# Nanobody recognition of aspartate 1-decarboxylase

The target is bacterial aspartate 1-decarboxylase: MQRNMLRAKLHRATVTQADLDYEGSCGIDEDLLDAADMREYEKIELYNVNNGERFSTYIIKGKRGSGEISLNGAAARRAHVGDKLIICTYAPMNEEEVANYKPKIVLLGDGNRIKEIKAV

The starting nanobody, numbered sequentially along its chain, is: EVQLVESGGGLVQTGGSLRLSCTASGSIFSTAYLGWYRQVPGTQYELVAGINSIGITDYEDSVKGRFTISRDNAKNTLYLQMNSLKPEDTGMYYCAGVFRGLRGFSWGQGTQVTVSS

The predicted pose of the binder on its target:
């Protein structure tokens, strides 16, 4: 049996740019991708804390160390610069994987800097 | 895999100074996000000081102005200069980093800092 499990989360990521003129995607600083073990082109679910919007898109690499969280194309209509997002990935796991699994949860602070890593 | 080895902890009186060092084995140190963490109840680790791959630093509010994080990429070493130490700074300090090509955080074994009154 497969369960669709939370695999990783960037908690309270601040939108740094929203641009309707680019192809749809979410640009994420590579330091944040590494910390949460997220990959370019991976599907993400995004939850806007400020306005309640929930949407999905895919990741493109943002400049390492920049603090970038950019929304491009249609996704840019779901948030304003400064809004806080919860950015999640999910993965199907069998029961053995679930038993040995711990999600990667990264809490962000000002400038999208890594503030806390939750150990489970 | 990367290994992180802390040193420089010890016993010091209030108002004193310590310099923590963390040496990493590996060729990717210059691109790493690095930090010093302190363990809190419930197995959480809170950031004391962090430095990203381009040198931007961040500090817990209680240590701002007293602690300085730095990195020497030539020596694969992360430092924490701890000045004006207070008893509430007492704790186990861990070096940690996010290294390109590795999953999640890599952690050291910790070094104890004890500040006596």
């Amino acid at each position: 049996m497969q369960r669709n499990m939370l695999r990783a989360k960037l908690h309270r990521a601040t939108v740094t740019q929203a641009d309707l003129d680019y192809e749809g995607s979410c640009g994420i600083d590579e330091d944040l991708l590494d910390a949460a073990d997220m990959r370019e082109y991976e599907k993400i679910e995004l939850y806007n804390v400020n306005n309640g919007e929930r949407f999905s898109t895919y990741i493109i690499k943002g400049k390492r160390g920049s603090g970038e969280i950019s929304l491009n194309g249609a996704a840019a209509r779901r948030a304003h610069v400064g809004d806080k997002l919860i950015i999640c990935t999910y993965a199907p796991m069998n029961e053995e994987e679930v038993a040995n699994y711990k999600p990667k949860i990264v809490l962000l602070g000002d400038g999208n800097r890594i503030k806390e890593i939750k150990a489970v | 895999e990367v290994q992180l080895v802390e040193s420089g902890g010890g016993l010091v009186q209030t108002g004193g100074s310590l310099r923590l060092s963390c040496t990493a084995s590996g060729s990717i140190f210059s691109t790493a996000y690095l930090g010093w963490y302190r363990q809190v109840p419930g197995t959480q680790y809170e950031l004391v000081a962090g430095i990203n791959s381009i040198g931007i630093t961040d500090y817990e509010d209680s240590v701002k102005g007293r602690f300085t994080i730095s990195r020497d990429n030539a020596k694969n070493t992360l430092y924490l200069q701890m000045n004006s130490l207070k008893p509430e700074d007492t704790g186990m300090y861990y070096c940690a980093g996010v290294f390109r090509g590795l999953r999640g955080f890599s952690w050291g074994q910790g070094t104890q800092v004890t500040v006596s009154s």

All structures and binding effects described here are computed predictions, and none has been measured.

## Hydrophobic and polar contacts of the CDRs

The first variant carries F105I in the nanobody's CDR3, where the phenylalanine rests against target A35, I114 and I117. Predicted binding is sharply reduced, and the complex cannot be modelled reliably. Isoleucine is also hydrophobic, but it probably cannot span these three residues as a broad, flat ring does.

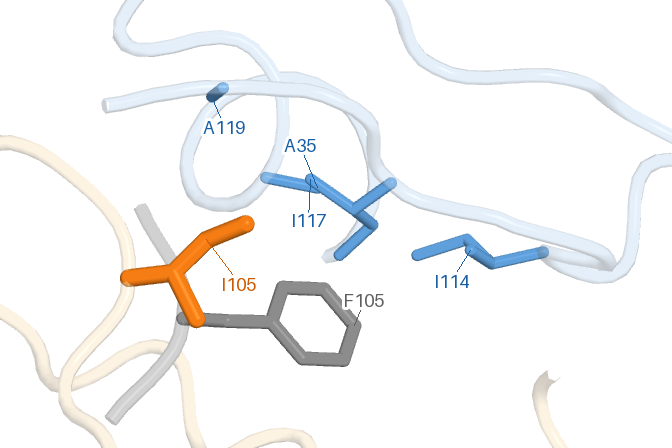
F105I beside target A35, I114, I117 and A119, with the old side chain gray, the new one orange and target residues blue. These views use one predicted model apiece and draw its polar contacts as dashes; the text counts only contacts that most of the models share.

In CDR2, S53D replaces a serine that lies against target R64. The variant ranks far worse than the starting design, with no dependable binding geometry. An acid might seem a natural partner for arginine, but target D31 is also nearby, and the site may suit only a small, neutral side chain.

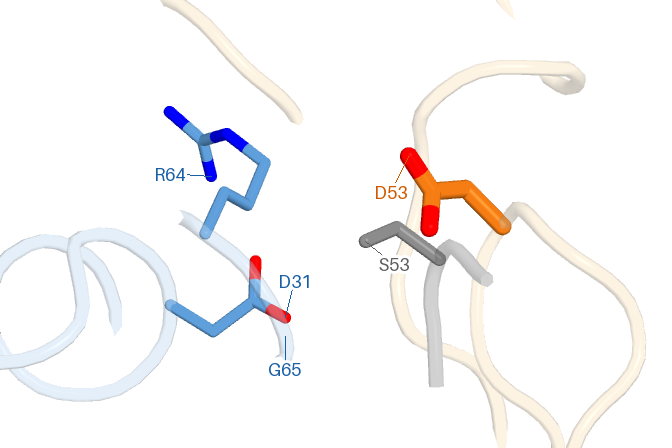
S53D with target D31, R64 and G65.

Y33W changes a CDR1 tyrosine that contacts target I114 and hydrogen-bonds to its backbone. This is expected to hurt binding badly, and the nanobody's placement becomes uncertain. The larger indole ring may not fit the space.

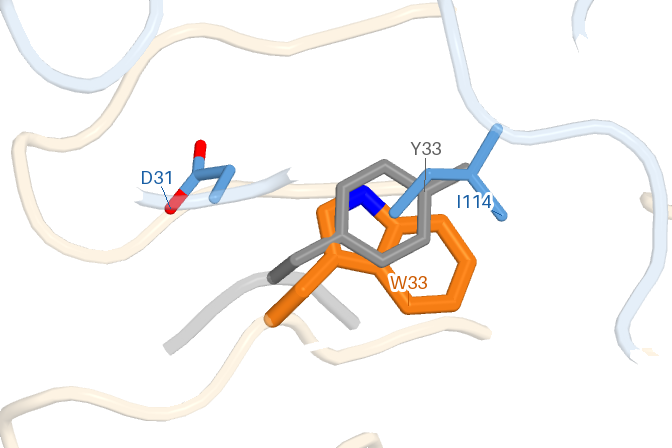
Y33W with target D31 and I114.

The CDR2 isoleucine mutated in I54T only grazes target R64 and G65. Predicted binding is essentially unchanged. The threonine makes no lasting contact and nanobody S53 slips off R64, suggesting that this edge contributes little. The starting design is kept.

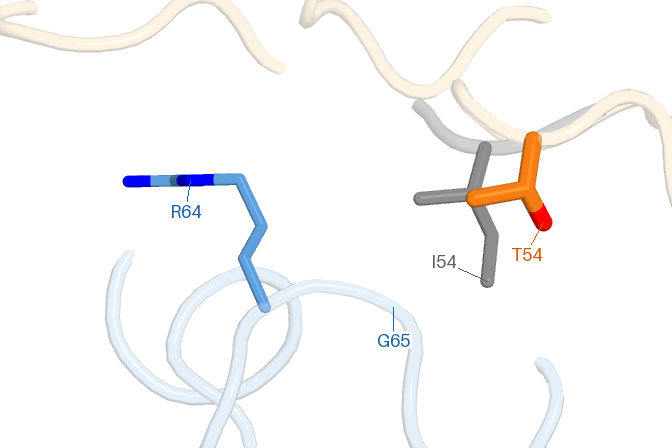
I54T with target R64 and G65.

S53R/G104A alters both the CDR2 serine beside target R64 and a CDR3 glycine that brushes target D34 and A35. The pair is predicted to weaken binding greatly, and no convincing complex emerges. Arginine could crowd or repel R64, and alanine could restrict the loop, but their effects cannot be separated.

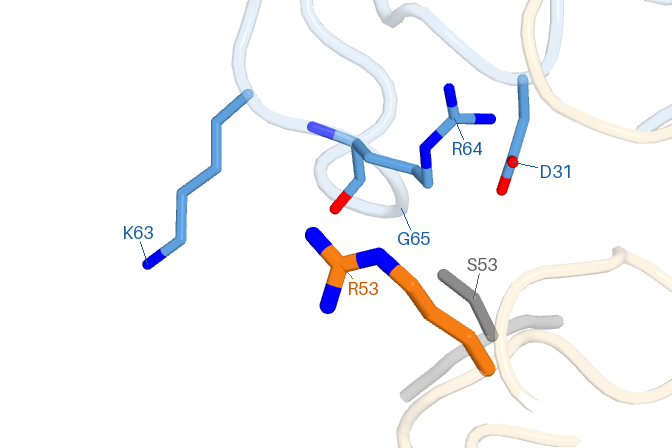
S53R, laid onto the earlier design's pose, with target D31, K63, R64 and G65.

## Around target D31 and R64

R100Y removes a CDR3 arginine that sits close to the like-charged target R64. The variant ranks worse, and its position on the target is unresolved. Relieving an apparent repulsion is not enough, perhaps because a rigid ring fits less readily than a flexible chain.

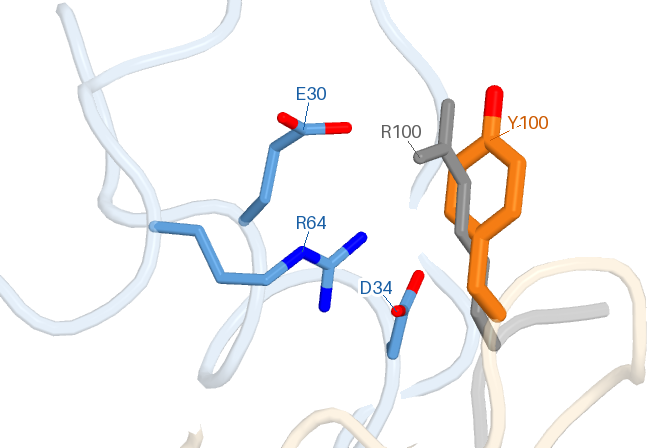
R100Y with target E30, D34 and R64.

N52T/D58N changes two CDR2 residues. N52 hydrogen-bonds to the backbone of target G65, while D58 lies against target R113 and forms a salt bridge with K115. Predicted binding falls steeply, leaving no trustworthy pose. Threonine may be too short to reach G65 and asparagine lacks the charge for a salt bridge, so either could be responsible.

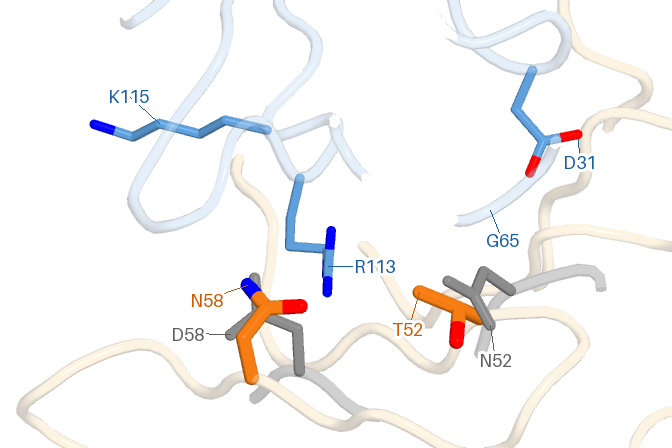
N52T/D58N with target D31, G65, R113 and K115.

T31D puts an acid in CDR1, at a threonine that only skims target D31 and R64. Predicted binding is improved, and this becomes the best design so far. The new aspartate has no persistent partner. Elsewhere, nanobody Y33 now meets target D31, framework Q44 meets target K118, and framework Y45 forms a backbone hydrogen bond with target I117. The benefit may come from a small shift in seating, though the contacts do not show how the mutation would cause it.

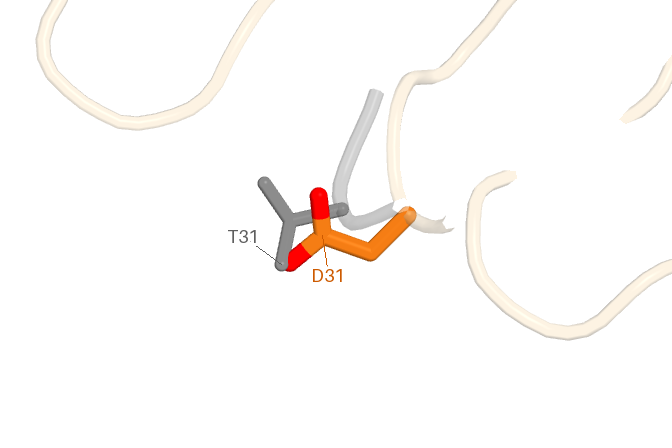
T31D in the nanobody, with no target residue close enough to be drawn.

## CDR1 and CDR3 against the target helix

With T31D carried forward, the next variant adds Y33L/G104P. Here Y33 touches target D31 and I114 and hydrogen-bonds to the I114 backbone, while G104 forms a backbone hydrogen bond with target D34. The combination is expected to hurt binding severely and yields no reliable model. Proline has no backbone NH to donate and stiffens the loop, which could explain the loss, although leucine also gives up a hydrogen bond.

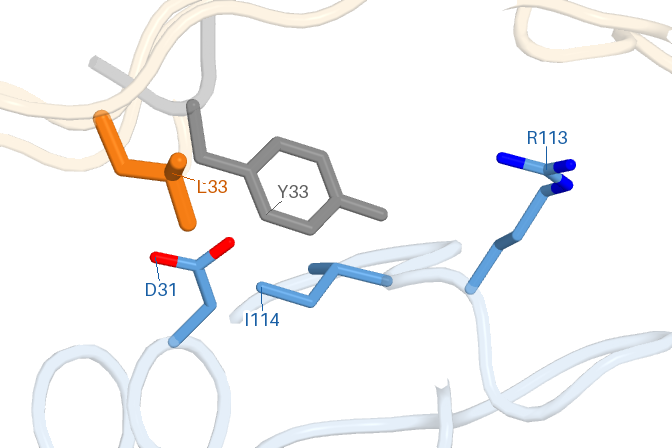
Y33L with target D31, R113 and I114.

V98P/R103S falls within CDR3. V98 sits against target D34 and A35; R103 touches target D37 and R39, forming a salt bridge with the former despite sharing the latter's charge. This variant ranks far worse, and its docking is uncertain. Proline may distort the loop and serine cannot supply the salt bridge, but neither effect is isolated.

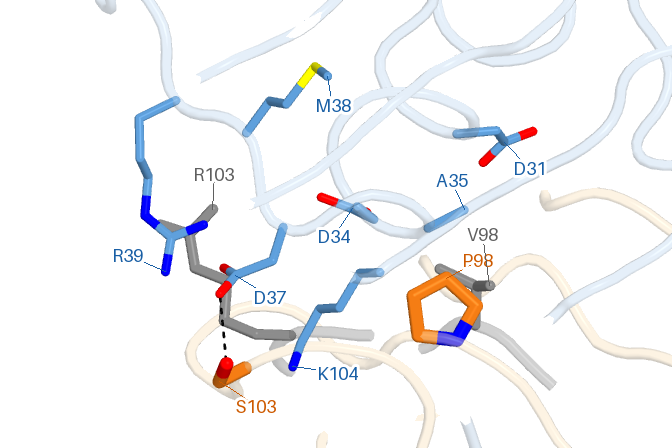
V98P/R103S with target D31, D34, A35, D37 and R39.

## The tip of CDR2

S53G strips the side chain from a serine that now hydrogen-bonds to target D31 as well as touching R64. It is predicted to weaken binding. Glycine keeps no stable contact and nanobody I54 leaves target G65, although V98 gains a contact with target D31. A missing hydroxyl and a looser loop are both plausible causes.

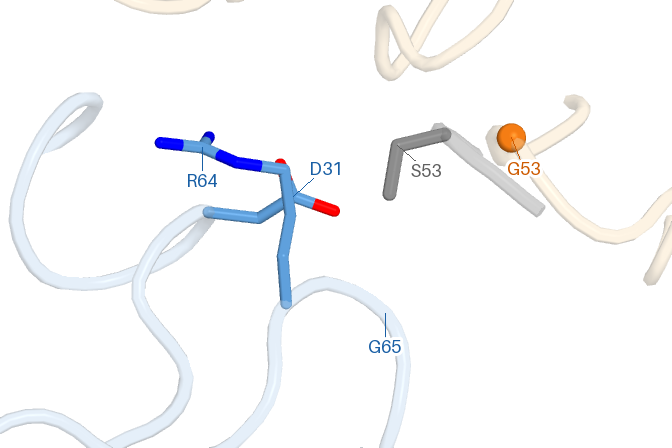
S53G with target D31, R64 and G65.

S53L places a hydrophobic group at the same serine, between target D31 and R64. Predicted binding is greatly reduced, with no settled pose. Leucine is probably too bulky and nonpolar for these charged surroundings. Taken together, the variants at position 53 suggest that serine has about the size and polarity this spot accepts.

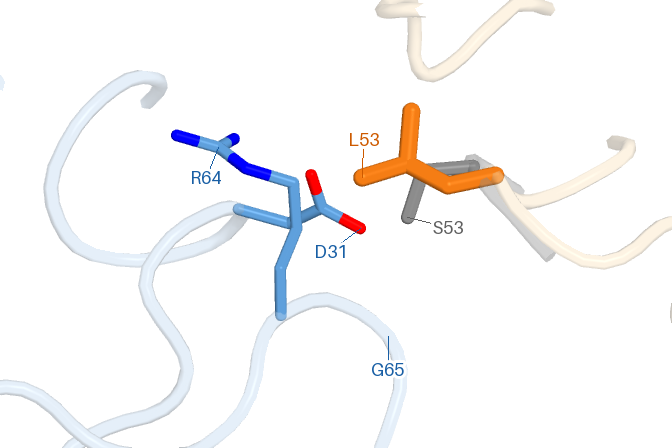
S53L, laid onto the earlier design's pose, with target D31, R64 and G65.

## Beside target R113 and I114

Y33R/I54V replaces the tyrosine that touches target D31 and hydrogen-bonds to I114, and shortens the isoleucine now resting on target G65. The result ranks far worse than the best design so far and cannot be placed with confidence. Since position 54 tolerated threonine earlier, suspicion falls on the arginine, whose charge may sit poorly beside target I114 and R113.

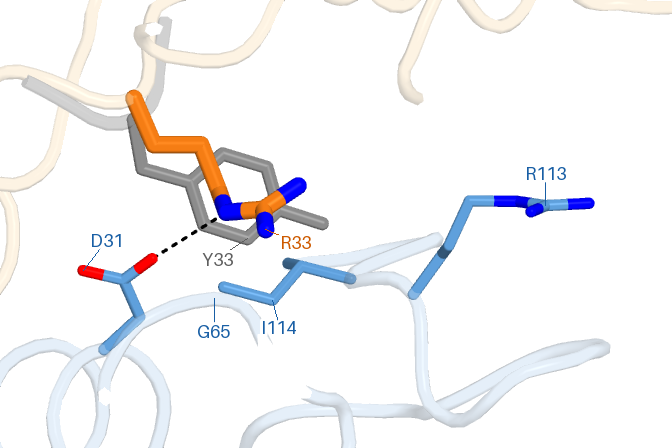
Y33R with target D31, G65, R113 and I114.

Y33L/D58N again changes that tyrosine, with its contacts to target D31 and I114, along with the aspartate that now forms salt bridges to both R113 and K115 of the target. The pair is predicted to strengthen binding greatly, making a new best design so far.

Nanobody L33 keeps only the contact with target D31. N58 stays against R113 and hydrogen-bonds to the I114 backbone, as the tyrosine used to, while framework Y37 gains a contact with I114. Nanobody S53 and I54 lose their contacts with the target. The smaller leucine may let the nanobody settle closer to the target strand, where asparagine offers a hydrogen-bond donor that aspartate lacks. Both mutations appeared earlier in poorly ranked pairs, so they may depend on each other, or their earlier partners may have caused those losses.

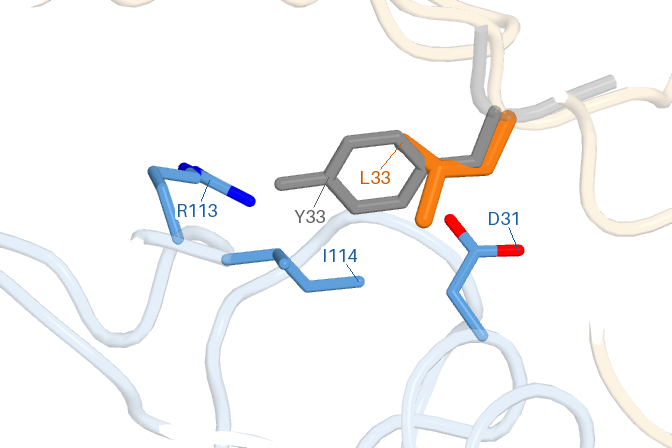
Y33L with target D31, R113 and I114.

Building on T31D/Y33L/D58N, the variant L33W/N58F puts aromatic rings at both positions. L33 touches target D31, and N58 contacts target R113 and bonds to the I114 backbone. A large loss of binding is predicted, and no clear arrangement is found. Phenylalanine cannot make that hydrogen bond, and tryptophan may be too large here, as it seemed to be on its own.

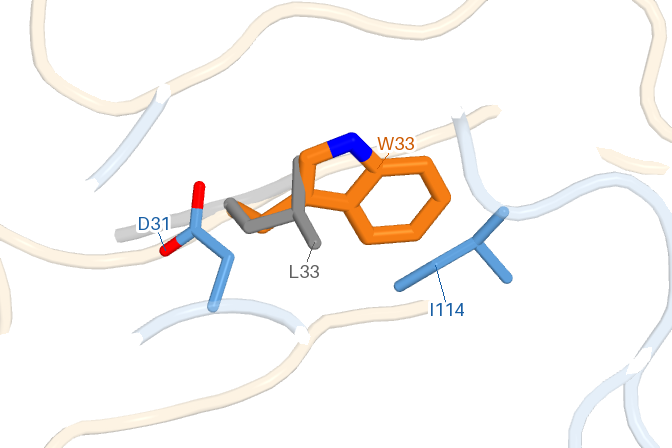
L33W with target D31 and I114.

## Charge and reach in CDR2 and CDR3

I56L/R100D changes a CDR2 isoleucine lying against target R113 and the CDR3 arginine, which now touches target R64 despite their like charges. Predicted binding is reduced. L56 only brushes target G65 and R113, and D100 finds no steady partner, although nanobody S53 and I54 regain their earlier contacts. Aspartate may be too short to pair with R64, but the altered branching at position 56 could matter as much.

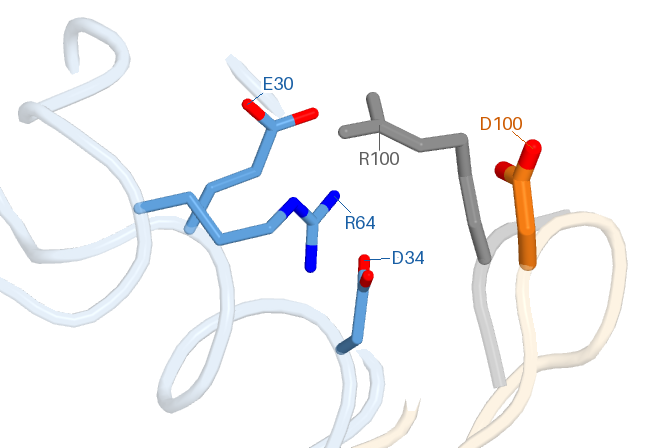
R100D with target E30, D34 and R64.

N58E lengthens and charges the asparagine that touches target R113 and hydrogen-bonds to the I114 backbone. This mutation is expected to hurt considerably. Glutamate still meets R113 but loses the hydrogen bond; nanobody Y37 also parts from I114, and R100 from target R64. Even with basic target residues nearby, a well-placed neutral amide appears more useful than a negative charge.

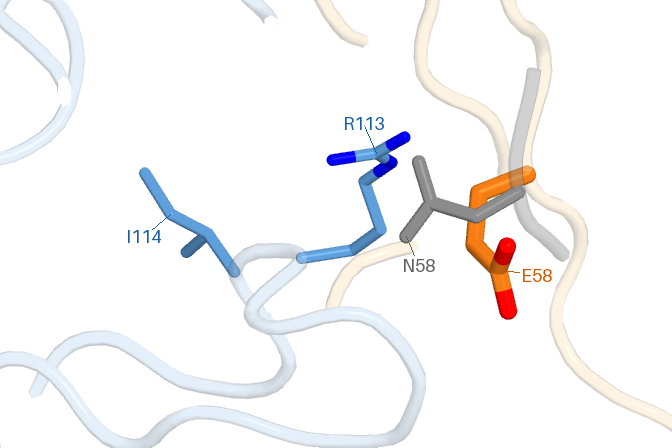
N58E with target R113 and I114.

N58S/V98L shortens the same asparagine, at target R113 and I114, and enlarges the valine against target D34 and A35. The variant ranks far worse, with no reliable structure for the complex. Serine may fall short of the I114 backbone and leucine may crowd the helix, though their shares of the loss are unknown.

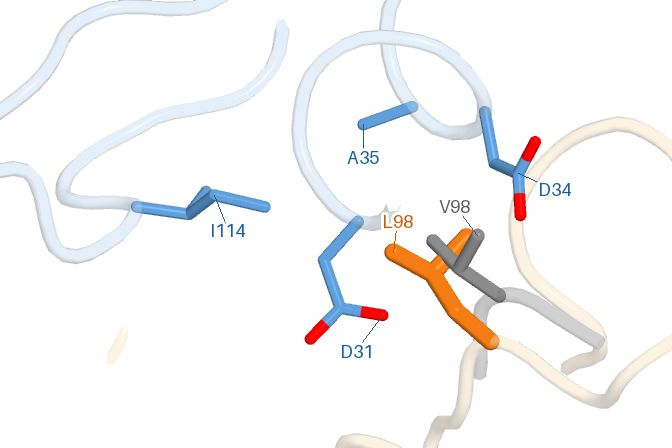
V98L with target D31, D34, A35 and I114.

## The interface as a whole

The best design overall carries T31D/Y33L/D58N. It ranks far better than the starting nanobody, and its interface is predicted with confidence.

Its sequence is: EVQLVESGGGLVQTGGSLRLSCTASGSIFSDALLGWYRQVPGTQYELVAGINSIGITNYEDSVKGRFTISRDNAKNTLYLQMNSLKPEDTGMYYCAGVFRGLRGFSWGQGTQVTVSS

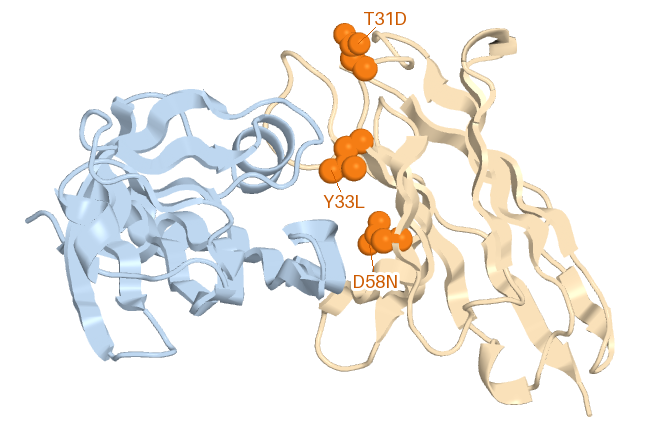
The final complex, with the target pale blue, the nanobody pale orange and side chains that differ from the start as orange spheres.

The predictions favor a binder that follows the target strand from R113 to A119 while covering the helix around D34 and A35. Nanobody framework residues T43, Y45 and L47 form backbone hydrogen bonds with target A119, I117 and K115, respectively, and Y37, F105 and W107 cover the hydrophobic patch at target I114 and I117. Of these, only F105 was mutated, and its aromatic ring is preferred to isoleucine.

The favored side chains are asparagine at nanobody position 58, bonding to the target I114 backbone, together with a modest-sized leucine at 33. Aspartate at 31 seems to help indirectly, and position 54 appears tolerant. The predictions also support keeping a small, polar serine at 53 and, on evidence from paired mutations only, N52 at target G65, I56 at R113, a compact V98 and flexible G104 against the helix, and the R103 salt bridge to D37.

They disfavor tryptophan at 33, bulk or charge at 53, glutamate at 58 and, less certainly, proline in CDR3. Nor do they reward choosing residues by charge alone: nanobody R100 remains beside target R64, and the largest predicted gain comes as salt bridges give way to a backbone hydrogen bond and a new hydrophobic contact.